Biochemist: What is the target, and how does the starting design sit on it?

The target, an adenylate cyclase from Lishizhenia or possibly one domain of it: MGKEIERKFLVDKAKWETFKKDLKAEKVQMIQAYIGRTALQTSPVRIKSKAGKESAYFTIKGNTKGITRSEFEYEIPVADAKAMIAEFCSKHIDKVRFTFDFQGTTWEVDEFTSPKAGLILAEVELKTENEEVEYPDFITQDVSTDPQYFNVNML

The starting design, a 63-residue minibinder: MTEKQRKIAARMKARVRKEVRKKGLSKNALIPLNILVEIFVENNFSEEDIRKLFKFFLKIVKR

In silico complex, binder last:
Amino acid sequence: MGKEIERKFLVDKAKWETFKKDLKAEKVQMIQAYIGRTALQTSPVRIKSKAGKESAYFTIKGNTKGITRSEFEYEIPVADAKAMIAEFCSKHIDKVRFTFDFQGTTWEVDEFTSPKAGLILAEVELKTENEEVEYPDFITQDVSTDPQYFNVNML
Amino acid sequence: MTEKQRKIAARMKARVRKEVRKKGLSKNALIPLNILVEIFVENNFSEEDIRKLFKFFLKIVKR
């Protein structure tokens, strides 16, 4: 069992493309689908592709308090993830995730391919809810609590 | 959730608690498993589909 503490942001596309030019980031293709949800809880299945190698995860996300959320994540066989998506999921998200360190904090920038093609969102993982972090210049509006930018609501 | 769904969820949580004890799993496994029960019931998964998913998830939370 773990806790996820993060902030989510909109991104200035031109500034992000400039920042990305010299960036040494981990780049991962992701397929993400949901076996179901309640208003506050989700159960994503994810398949990650990096350099032709696939891995898959099943995650249970509990209710959110502020920017903190209970998270239970399990690595699962890729074949099982594909079967779950085929049998129980009608739609999925396709995106590319860039992960990098910026001045001591871990950032993830998601470039959505489908649905919502062209959308770019940034997330920062925090050690505590009140952690002060340095923001890259491409960060614009904090949308951490805006439901329209929750992954589950993009489908 | 409807009242009917809440009753189904309560019954299924009782089953999950019994299986966790029977298989010697940590009581902490109940937290994610009970969340899954709420999700499956709210989404009106069939009893057969719920059994398939739970057989899998009991195995993965065992570790």
């Amino acid at each position: 069992m773990g806790k996820e503490i993060e902030r989510k942001f909109l991104v200035d596309k031109a500034k992000w493309e400039t920042f990305k030019k010299d960036l040494k980031a981990e780049k991962v293709q992701m397929i993400q689908a949901y076996i179901g949800r309640t208003a506050l809880q989700t159960s994503p299945v994810r398949i990650k592709s990096k350099a032709g190698k696939e891995s898959a995860y099943f995650t249970i996300k509990g209710n959110t308090k502020g920017i903190t959320r209970s998270e239970f994540e399990y690595e699962i066989p890729v074949a099982d993830a594909k079967a779950m998506i085929a049998e129980f999921c009608s739609k999925h998200i396709d995106k590319v995730r860039f992960t990098f360190d910026f001045q001591g904090t871990t950032w993830e920038v998601d470039e959505f391919t489908s649905p919502k093609a062209g959308l770019i969102l940034a997330e920062v993982e925090l050690k505590t809810e009140n952690e002060e972090v340095e923001y890259p210049d491409f960060i614009t509006q904090d949308v951490s609590t805006d439901p329209q930018y929750f992954n589950v609501n993009m489908l | 959730m409807t009242e009917k769904q809440r009753k189904i969820a309560a019954r299924m949580k009782a089953r999950v608690r019994k299986e966790v004890r029977k298989k010697g799993l940590s009581k902490n496994a109940l937290i994610p498993l009970n969340i899954l029960v709420e999700i499956f019931v709210e989404n009106n998964f069939s009893e057969e589909d719920i059994r398939k998913l739970f057989k899998f998830f009991l195995k993965i939370v065992k570790r």

Structural biologist: The binder's second helix lies across the target's strands and a loop, from Phe72 and Ile60 to Thr38 and Gln41. Its third helix covers target Phe58, Tyr74 and Ile76 and the helical residues Asp80, Met84, Glu87 and Phe88. All structures and binding effects here are computed estimates that only experiments could confirm.

Biochemist: The first trial is Ala9Val/Ile31Glu/Glu42Val. Binder Ala9 has no steady contact, Ile31 packs against target Phe72, and Glu42 against Thr38. Does this raise, lower or preserve binding?

Structural biologist: It raises predicted binding, and all three mutations are kept. The same partners remain, and binder Arg63 gains a hydrogen bond to target Glu75's backbone. Valine may suit Thr38's methyl group, but no mutation can be credited alone.

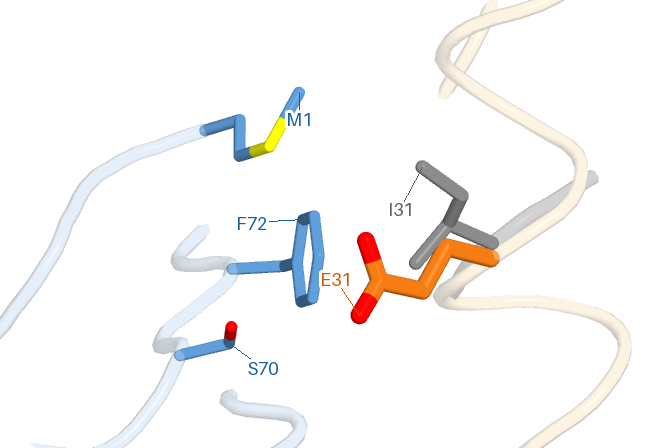
Ile31Glu near target Ser70 and Phe72, with the old side chain gray, the new one orange and target residues blue. Here and below, any dashes link polar atoms that lie close in one sampled model; the text goes by what most predictions agree on, which may be fewer bonds.

Biochemist: Binder Asn28 grazes target Met1. If the best design so far acquires Asn28Gln, which way does binding move?

Structural biologist: Probably nowhere; the prediction stays flat, so Asn28 remains. Glutamine finds no steady partner, suggesting that the glancing contact matters little.

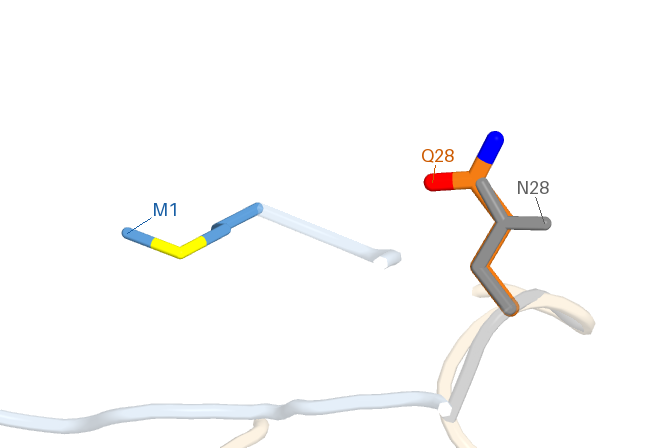
Asn28Gln beside target Met1.

Biochemist: Would Phe45Trp/Phe57Tyr help or hurt? Binder Phe45, in a loop, touches target Ile35 and Phe88, while Phe57 touches Phe58.

Structural biologist: Neither, in the prediction, and neither is kept. Trp45 has the same partners. Tyr57 trades Phe58 for target Ile60 and Tyr74, hydrogen bonding to the latter, while binder Arg63 loses its bond. Gains and losses may cancel.

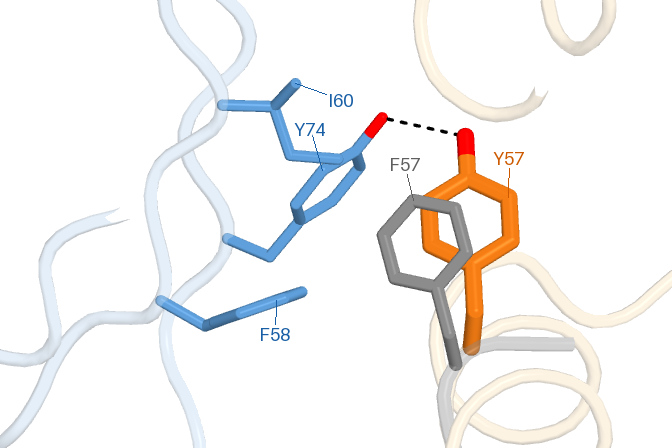
Phe57Tyr among target Phe58, Ile60 and Tyr74.

Biochemist: Binder Pro32, in the second helix, rests on target Phe72. Is Pro32Met worse than the best design so far?

Structural biologist: Yes, it is predicted to be worse, so proline stays. Methionine reaches target Ile60 and Tyr74 too, and binder Asn28 meets Phe72, though Arg63's bond goes. Proline's compact, rigid ring may matter more than extra reach.

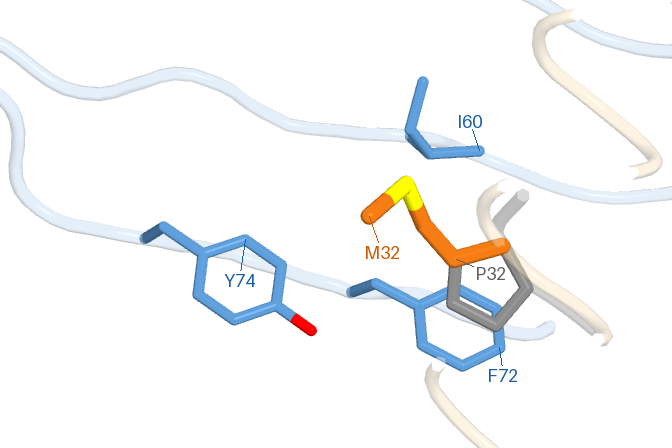
Pro32Met with target Ile60, Phe72 and Tyr74.

Biochemist: In the binder's third helix, Phe57 contacts target Phe58, and Ile60 contacts Tyr74 and Ile76. Does Phe57Leu/Ile60Trp make a better binder?

Structural biologist: No, it is modelled as no different and is set aside. Leu57 keeps Phe58. Trp60 spans target Phe58, Ile76, Asp80 and Met84, hydrogen bonding to Asp80, which also pairs with binder Lys59. Losing the Tyr74 contact and Arg63's bond may offset that.

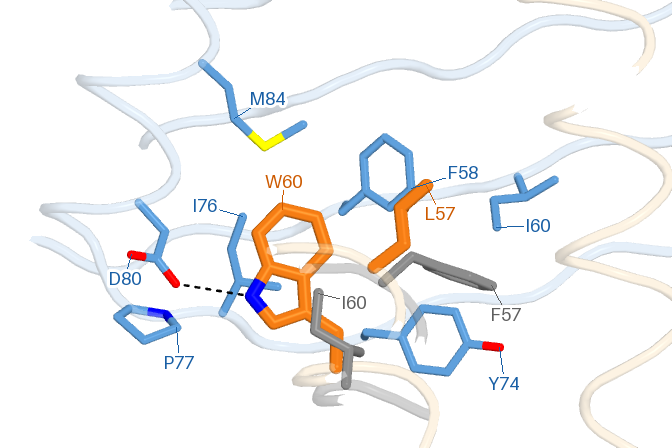
Phe57Leu/Ile60Trp near target Phe58, Tyr74, Ile76, Asp80 and Met84.

Biochemist: Binder Glu31 touches target Phe72, Ile35 lies against target Gln41 and Ile60, and Glu38 hydrogen bonds to Gln41. What does Glu31Pro/Ile35Leu/Glu38Arg do to binding?

Structural biologist: It lowers predicted binding and is dropped. Pro31 keeps Phe72 and Leu35 adds it, but Arg38 only brushes target Thr38 and Gln41. The lost hydrogen bond is one plausible cause, and helix strain from a second proline is another.

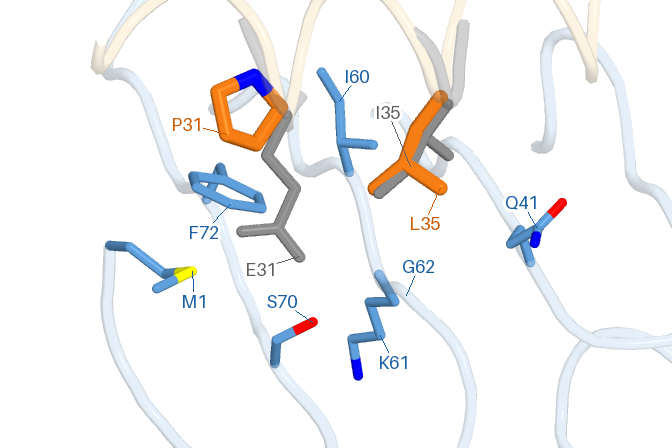
Glu31Pro/Ile35Leu near target Gln41, Ile60 and Phe72.

Biochemist: Binder Leu25 is a loop residue without steady contact, and Phe56 sits against target Ile76, Asp80 and Met84. Where would Leu25Ile/Phe56Tyr take binding?

Structural biologist: Upward, the prediction says, and both are carried forward. Tyr56 preserves the packing and adds a hydrogen bond to Asp80, as suits a site where greasy side chains border a carboxylate. That is the likelier explanation, although Ile25, still without contact, could contribute.

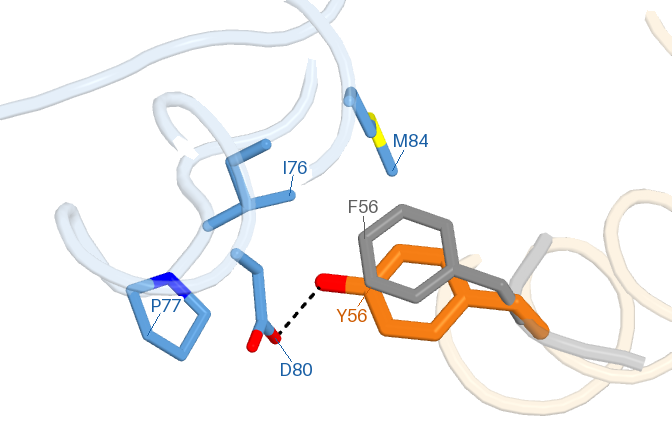
Phe56Tyr with target Ile76, Asp80 and Met84.

Biochemist: Binder Phe40 now only skims target Ile35, and Arg51 has no steady partner. Would Phe40Leu/Arg51Asp help or hurt?

Structural biologist: Help, by the prediction, so both stay. Leu40 is just as peripheral, Asp51 has no partner either, and binder Leu36 loses target Phe58. The contacts don't explain the gain.

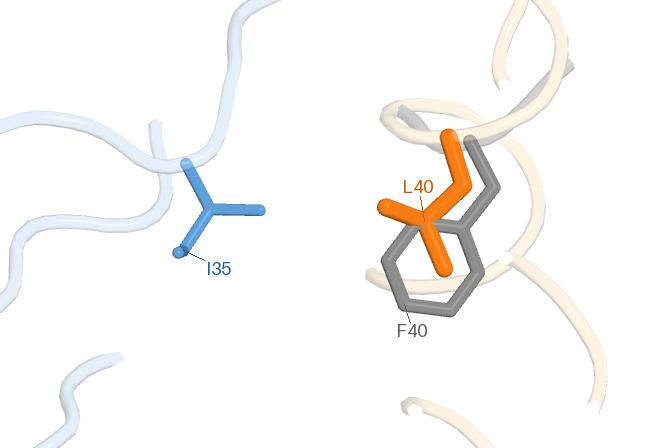
Phe40Leu beside target Ile35.

Biochemist: Binder Leu36 touches target Ile60, while the binder's own Ile60 meets Phe58, Tyr74 and Ile76. Is Leu36His/Ile60Glu worse?

Structural biologist: Yes, far worse in the prediction, with no reliable placement on the target, and it is discarded. Both mutations put polar groups against a hydrophobic surface, where shedding water is probably costly.

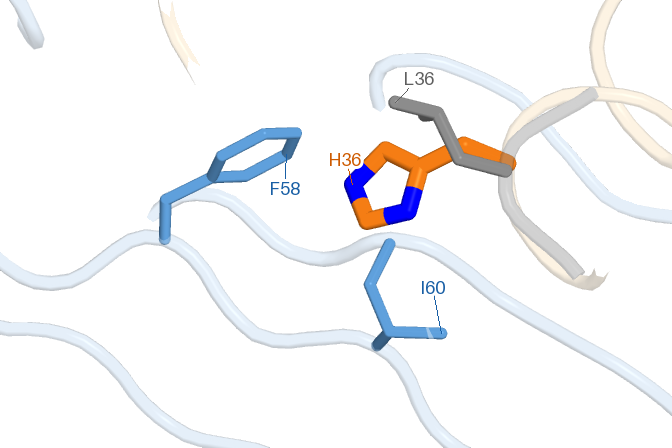
Leu36His, laid onto the earlier design's pose, near target Phe58 and Ile60.

Biochemist: Binder Val61, near the end of the third helix, leans on target Tyr74. Does Val61Ala improve the binder?

Structural biologist: No, it gives a worse one by computation, so valine stays. Alanine loses the contact, apparently too short to reach the ring.

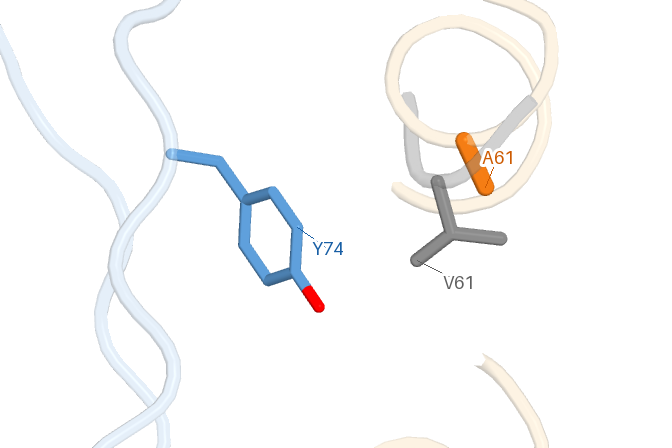
Val61Ala beside target Tyr74.

Biochemist: Binder Glu31 now hydrogen bonds to target Ser70 besides touching Phe72. Binder Ile35 meets target Gln41 and Ile60, and Phe57 meets target Phe58, Ile60 and Tyr74. Does Glu31Asp/Ile35Val/Phe57Glu raise, lower or preserve binding?

Structural biologist: It sharply lowers predicted binding, leaves no trustworthy pose and is dropped. A charge in Phe57's hydrophobic site is the main suspect, but shortening the other two side chains could also matter.

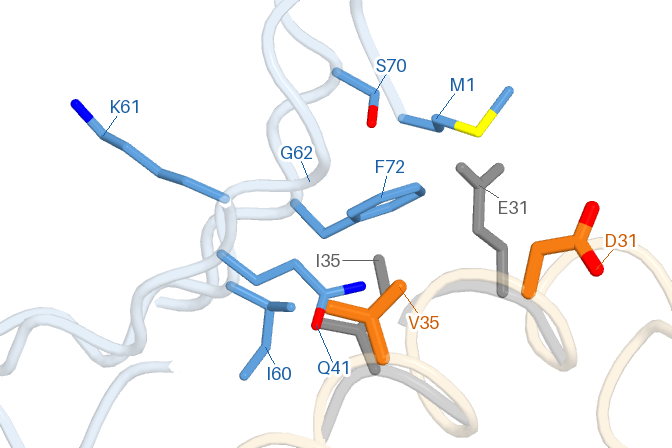
Glu31Asp/Ile35Val, laid onto the earlier design's pose, near target Gln41, Ile60, Ser70 and Phe72.

Biochemist: Suppose the design acquires Lys7Ala/Asn28Lys/Phe57Tyr. Binder Lys7 has no steady contact, Asn28 grazes target Phe72, and Phe57 has those same three partners. Which way does binding go?

Structural biologist: Downward, most likely, so none is kept. Ala7 and Lys28 have no steady partners, and Tyr57 again bonds to Tyr74 while leaving Phe58. Some packing appears elsewhere, but binder Tyr56 loses target Ile76 and its Asp80 bond. That may explain the predicted decline, though Tyr57 was tolerated in other company.

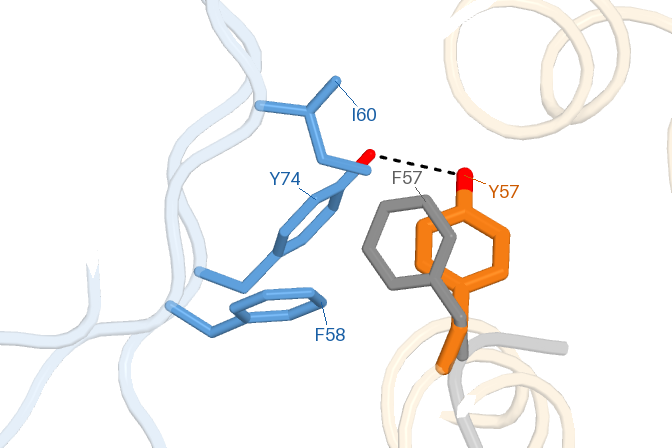
Phe57Tyr with target Phe58, Ile60 and Tyr74.

Biochemist: Binder Glu38 hydrogen bonds to target Gln41, and Lys52 forms a salt bridge with Glu87. Would Glu38Trp/Lys52Pro help or hurt?

Structural biologist: Hurt, according to the prediction, and both are dropped. Trp38 only brushes target Thr38 and Gln41, Pro52 has no steady contact, and binder Ile39 loses Ser43. Both polar links vanish, and proline may also distort the third helix.

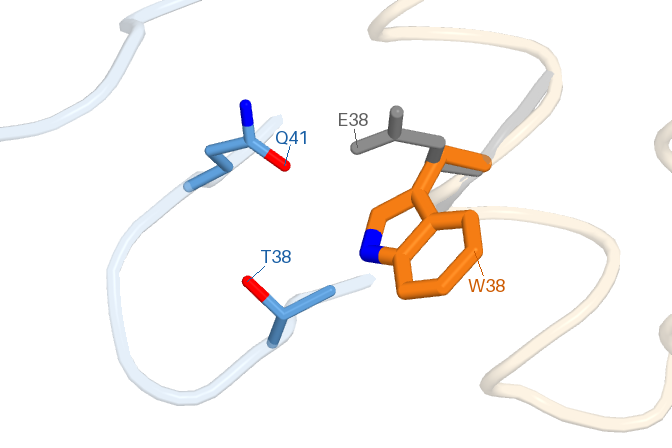
Glu38Trp near target Thr38 and Gln41.

Biochemist: Binder Val16, in the first helix, has no steady target contact. Is Val16Ala worse?

Structural biologist: No, it is predicted to be better, and it is kept. Ala16 has no contact either, but binder Leu36 regains target Phe58. Alanine favors helices and may help the binder settle, so the effect is presumably indirect.

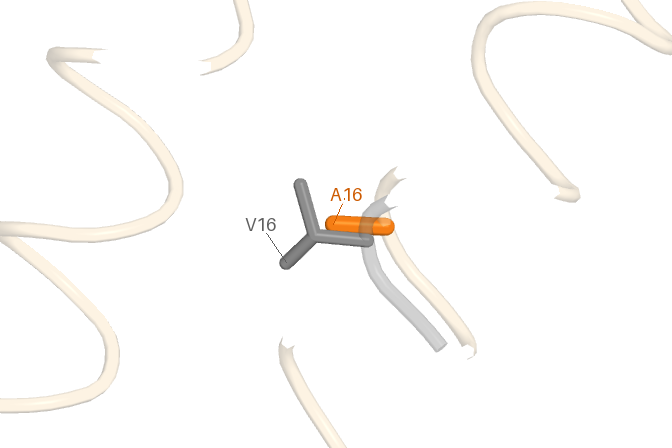
Val16Ala, with no target residue close enough to be drawn.

Biochemist: Binder Ile60 still lies against target Phe58, Tyr74 and Ile76. Does Ile60Leu make a better binder?

Structural biologist: No, it is computed to be no different, and isoleucine stays. Leucine keeps all three partners, though binder Leu36 loses Phe58. The site seems to accept either branching pattern.

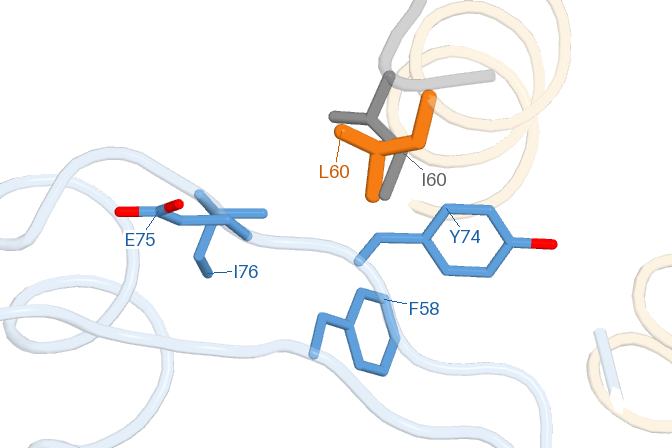
Ile60Leu among target Phe58, Tyr74 and Ile76.

Biochemist: Binder Ile39 nestles against target Gly36, Arg37, Gln41, Thr42 and Ser43. Lys52 pairs with target Glu87, and Tyr56 bonds to Asp80 while touching Ile76 and Met84. What does Ile39His/Lys52His/Tyr56Phe do to binding?

Structural biologist: It greatly lowers predicted binding and is discarded. His39 retains only Thr42, and binder Ile35 and Glu38 both lose Gln41. His52 hydrogen bonds to Glu87 and touches Phe88, while Phe56 loses the Asp80 bond. Earlier designs managed with Phe56, so a poor fit at 39 may be the larger problem.

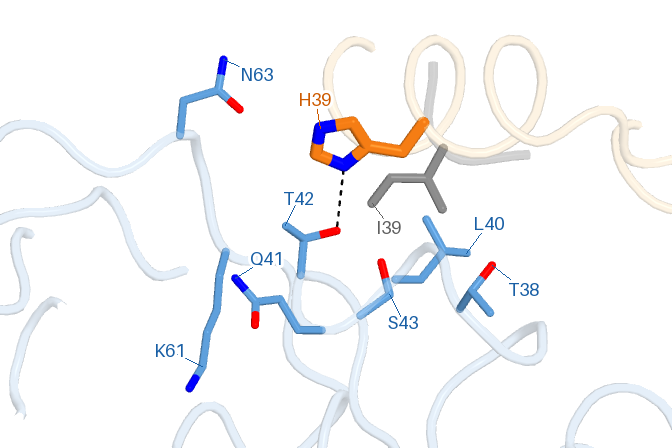
Ile39His near target Thr38, Gln41, Thr42 and Ser43.

Biochemist: With Ile60Met, at the binder position facing target Phe58, Tyr74 and Ile76, where would binding move?

Structural biologist: Probably nowhere; the prediction is level, so isoleucine remains. Methionine holds the same partners, although binder Phe57 loses Phe58. Hydrophobic character appears to matter more here than exact shape.

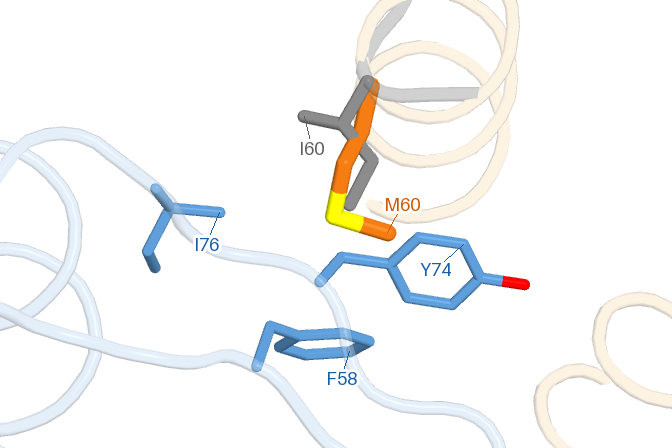
Ile60Met among target Phe58, Tyr74 and Ile76.

Biochemist: Binder Pro32 touches target Ile60 and Phe72, Ile39 occupies its niche by Gln41, and Leu53 touches Phe88. Would Pro32Leu/Ile39Met/Leu53Gln help or hurt?

Structural biologist: Hurt badly, in the prediction, with no dependable pose, so all are dropped. Two close-fitting side chains change shape and a hydrophobic one turns polar; any of these could be responsible.

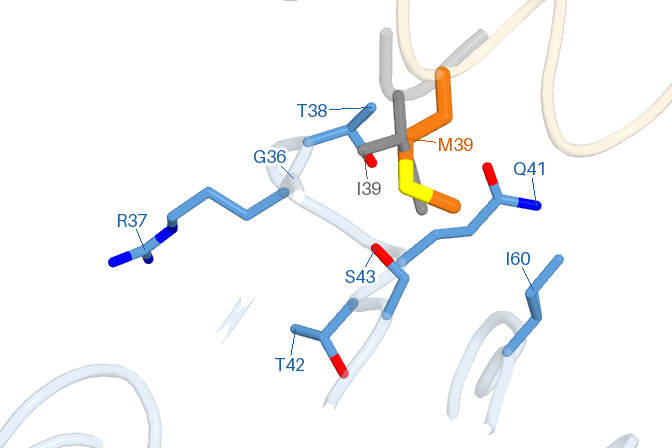
Ile39Met near target Gly36, Arg37, Gln41, Thr42 and Ser43.

Biochemist: Binder Glu31 and Pro32 both touch target Phe72, Pro32 also meets target Ile60, and Ile39 sits in that same niche. Is Glu31Gln/Pro32Arg/Ile39Thr worse?

Structural biologist: Yes, it is predicted to be far worse and is not kept. Gln31 loses contact, Arg32 keeps Phe72 and bonds to Tyr74, and Thr39 retains only Gln41 and Thr42. Despite new contacts elsewhere, binder Ile35 and Glu38 lose Gln41, and Val42 loses Thr38. The second helix seems to sit less snugly.

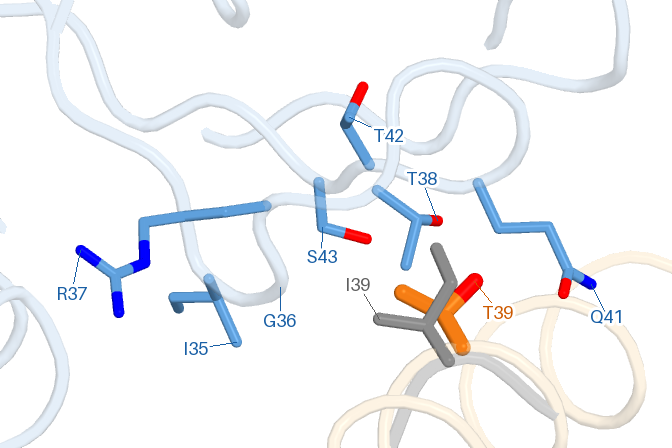
Ile39Thr near target Gly36, Arg37, Gln41, Thr42 and Ser43.

Biochemist: Which design is best overall?

Structural biologist: The one carrying Ala9Val/Val16Ala/Leu25Ile/Ile31Glu/Phe40Leu/Glu42Val/Arg51Asp/Phe56Tyr. It is predicted to bind far better than the start, with a confidently modelled interface.

Its sequence: MTEKQRKIVARMKARARKEVRKKGISKNALEPLNILVEILVVNNFSEEDIDKLFKYFLKIVKR

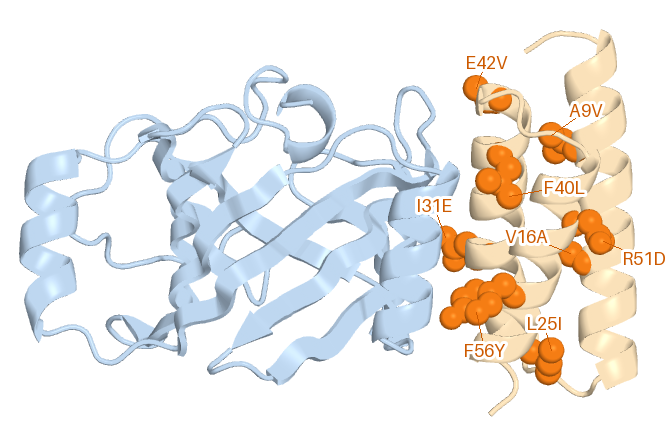
The whole final complex, with the target pale blue, the binder pale orange and side chains that differ from the start as orange spheres.

Biochemist: What does this target want from a binder?

Structural biologist: The predictions favor a hydrophobic center, with binder Leu36, Phe57, Ile60 and Val61 covering target Phe58, Ile60 and Tyr74, and binder Phe45 and Leu53 against Phe88. Binder position 60 accepts isoleucine, leucine or methionine, whereas 61 needs more reach than alanine. Along the second helix, they favor compact Pro32 on target Phe72, and Ile35 and Ile39 beside target Gln41. Every variant replacing Ile39 fares far worse, though always alongside other mutations.

Around that center, they favor matched polar groups: binder Tyr56 to target Asp80, Glu38 to Gln41, Lys52 to Glu87, and Asn43 to Arg37's backbone. They argue against putting charges on the hydrophobic surface, adding prolines within the helices, or assuming that more contacts mean a better design.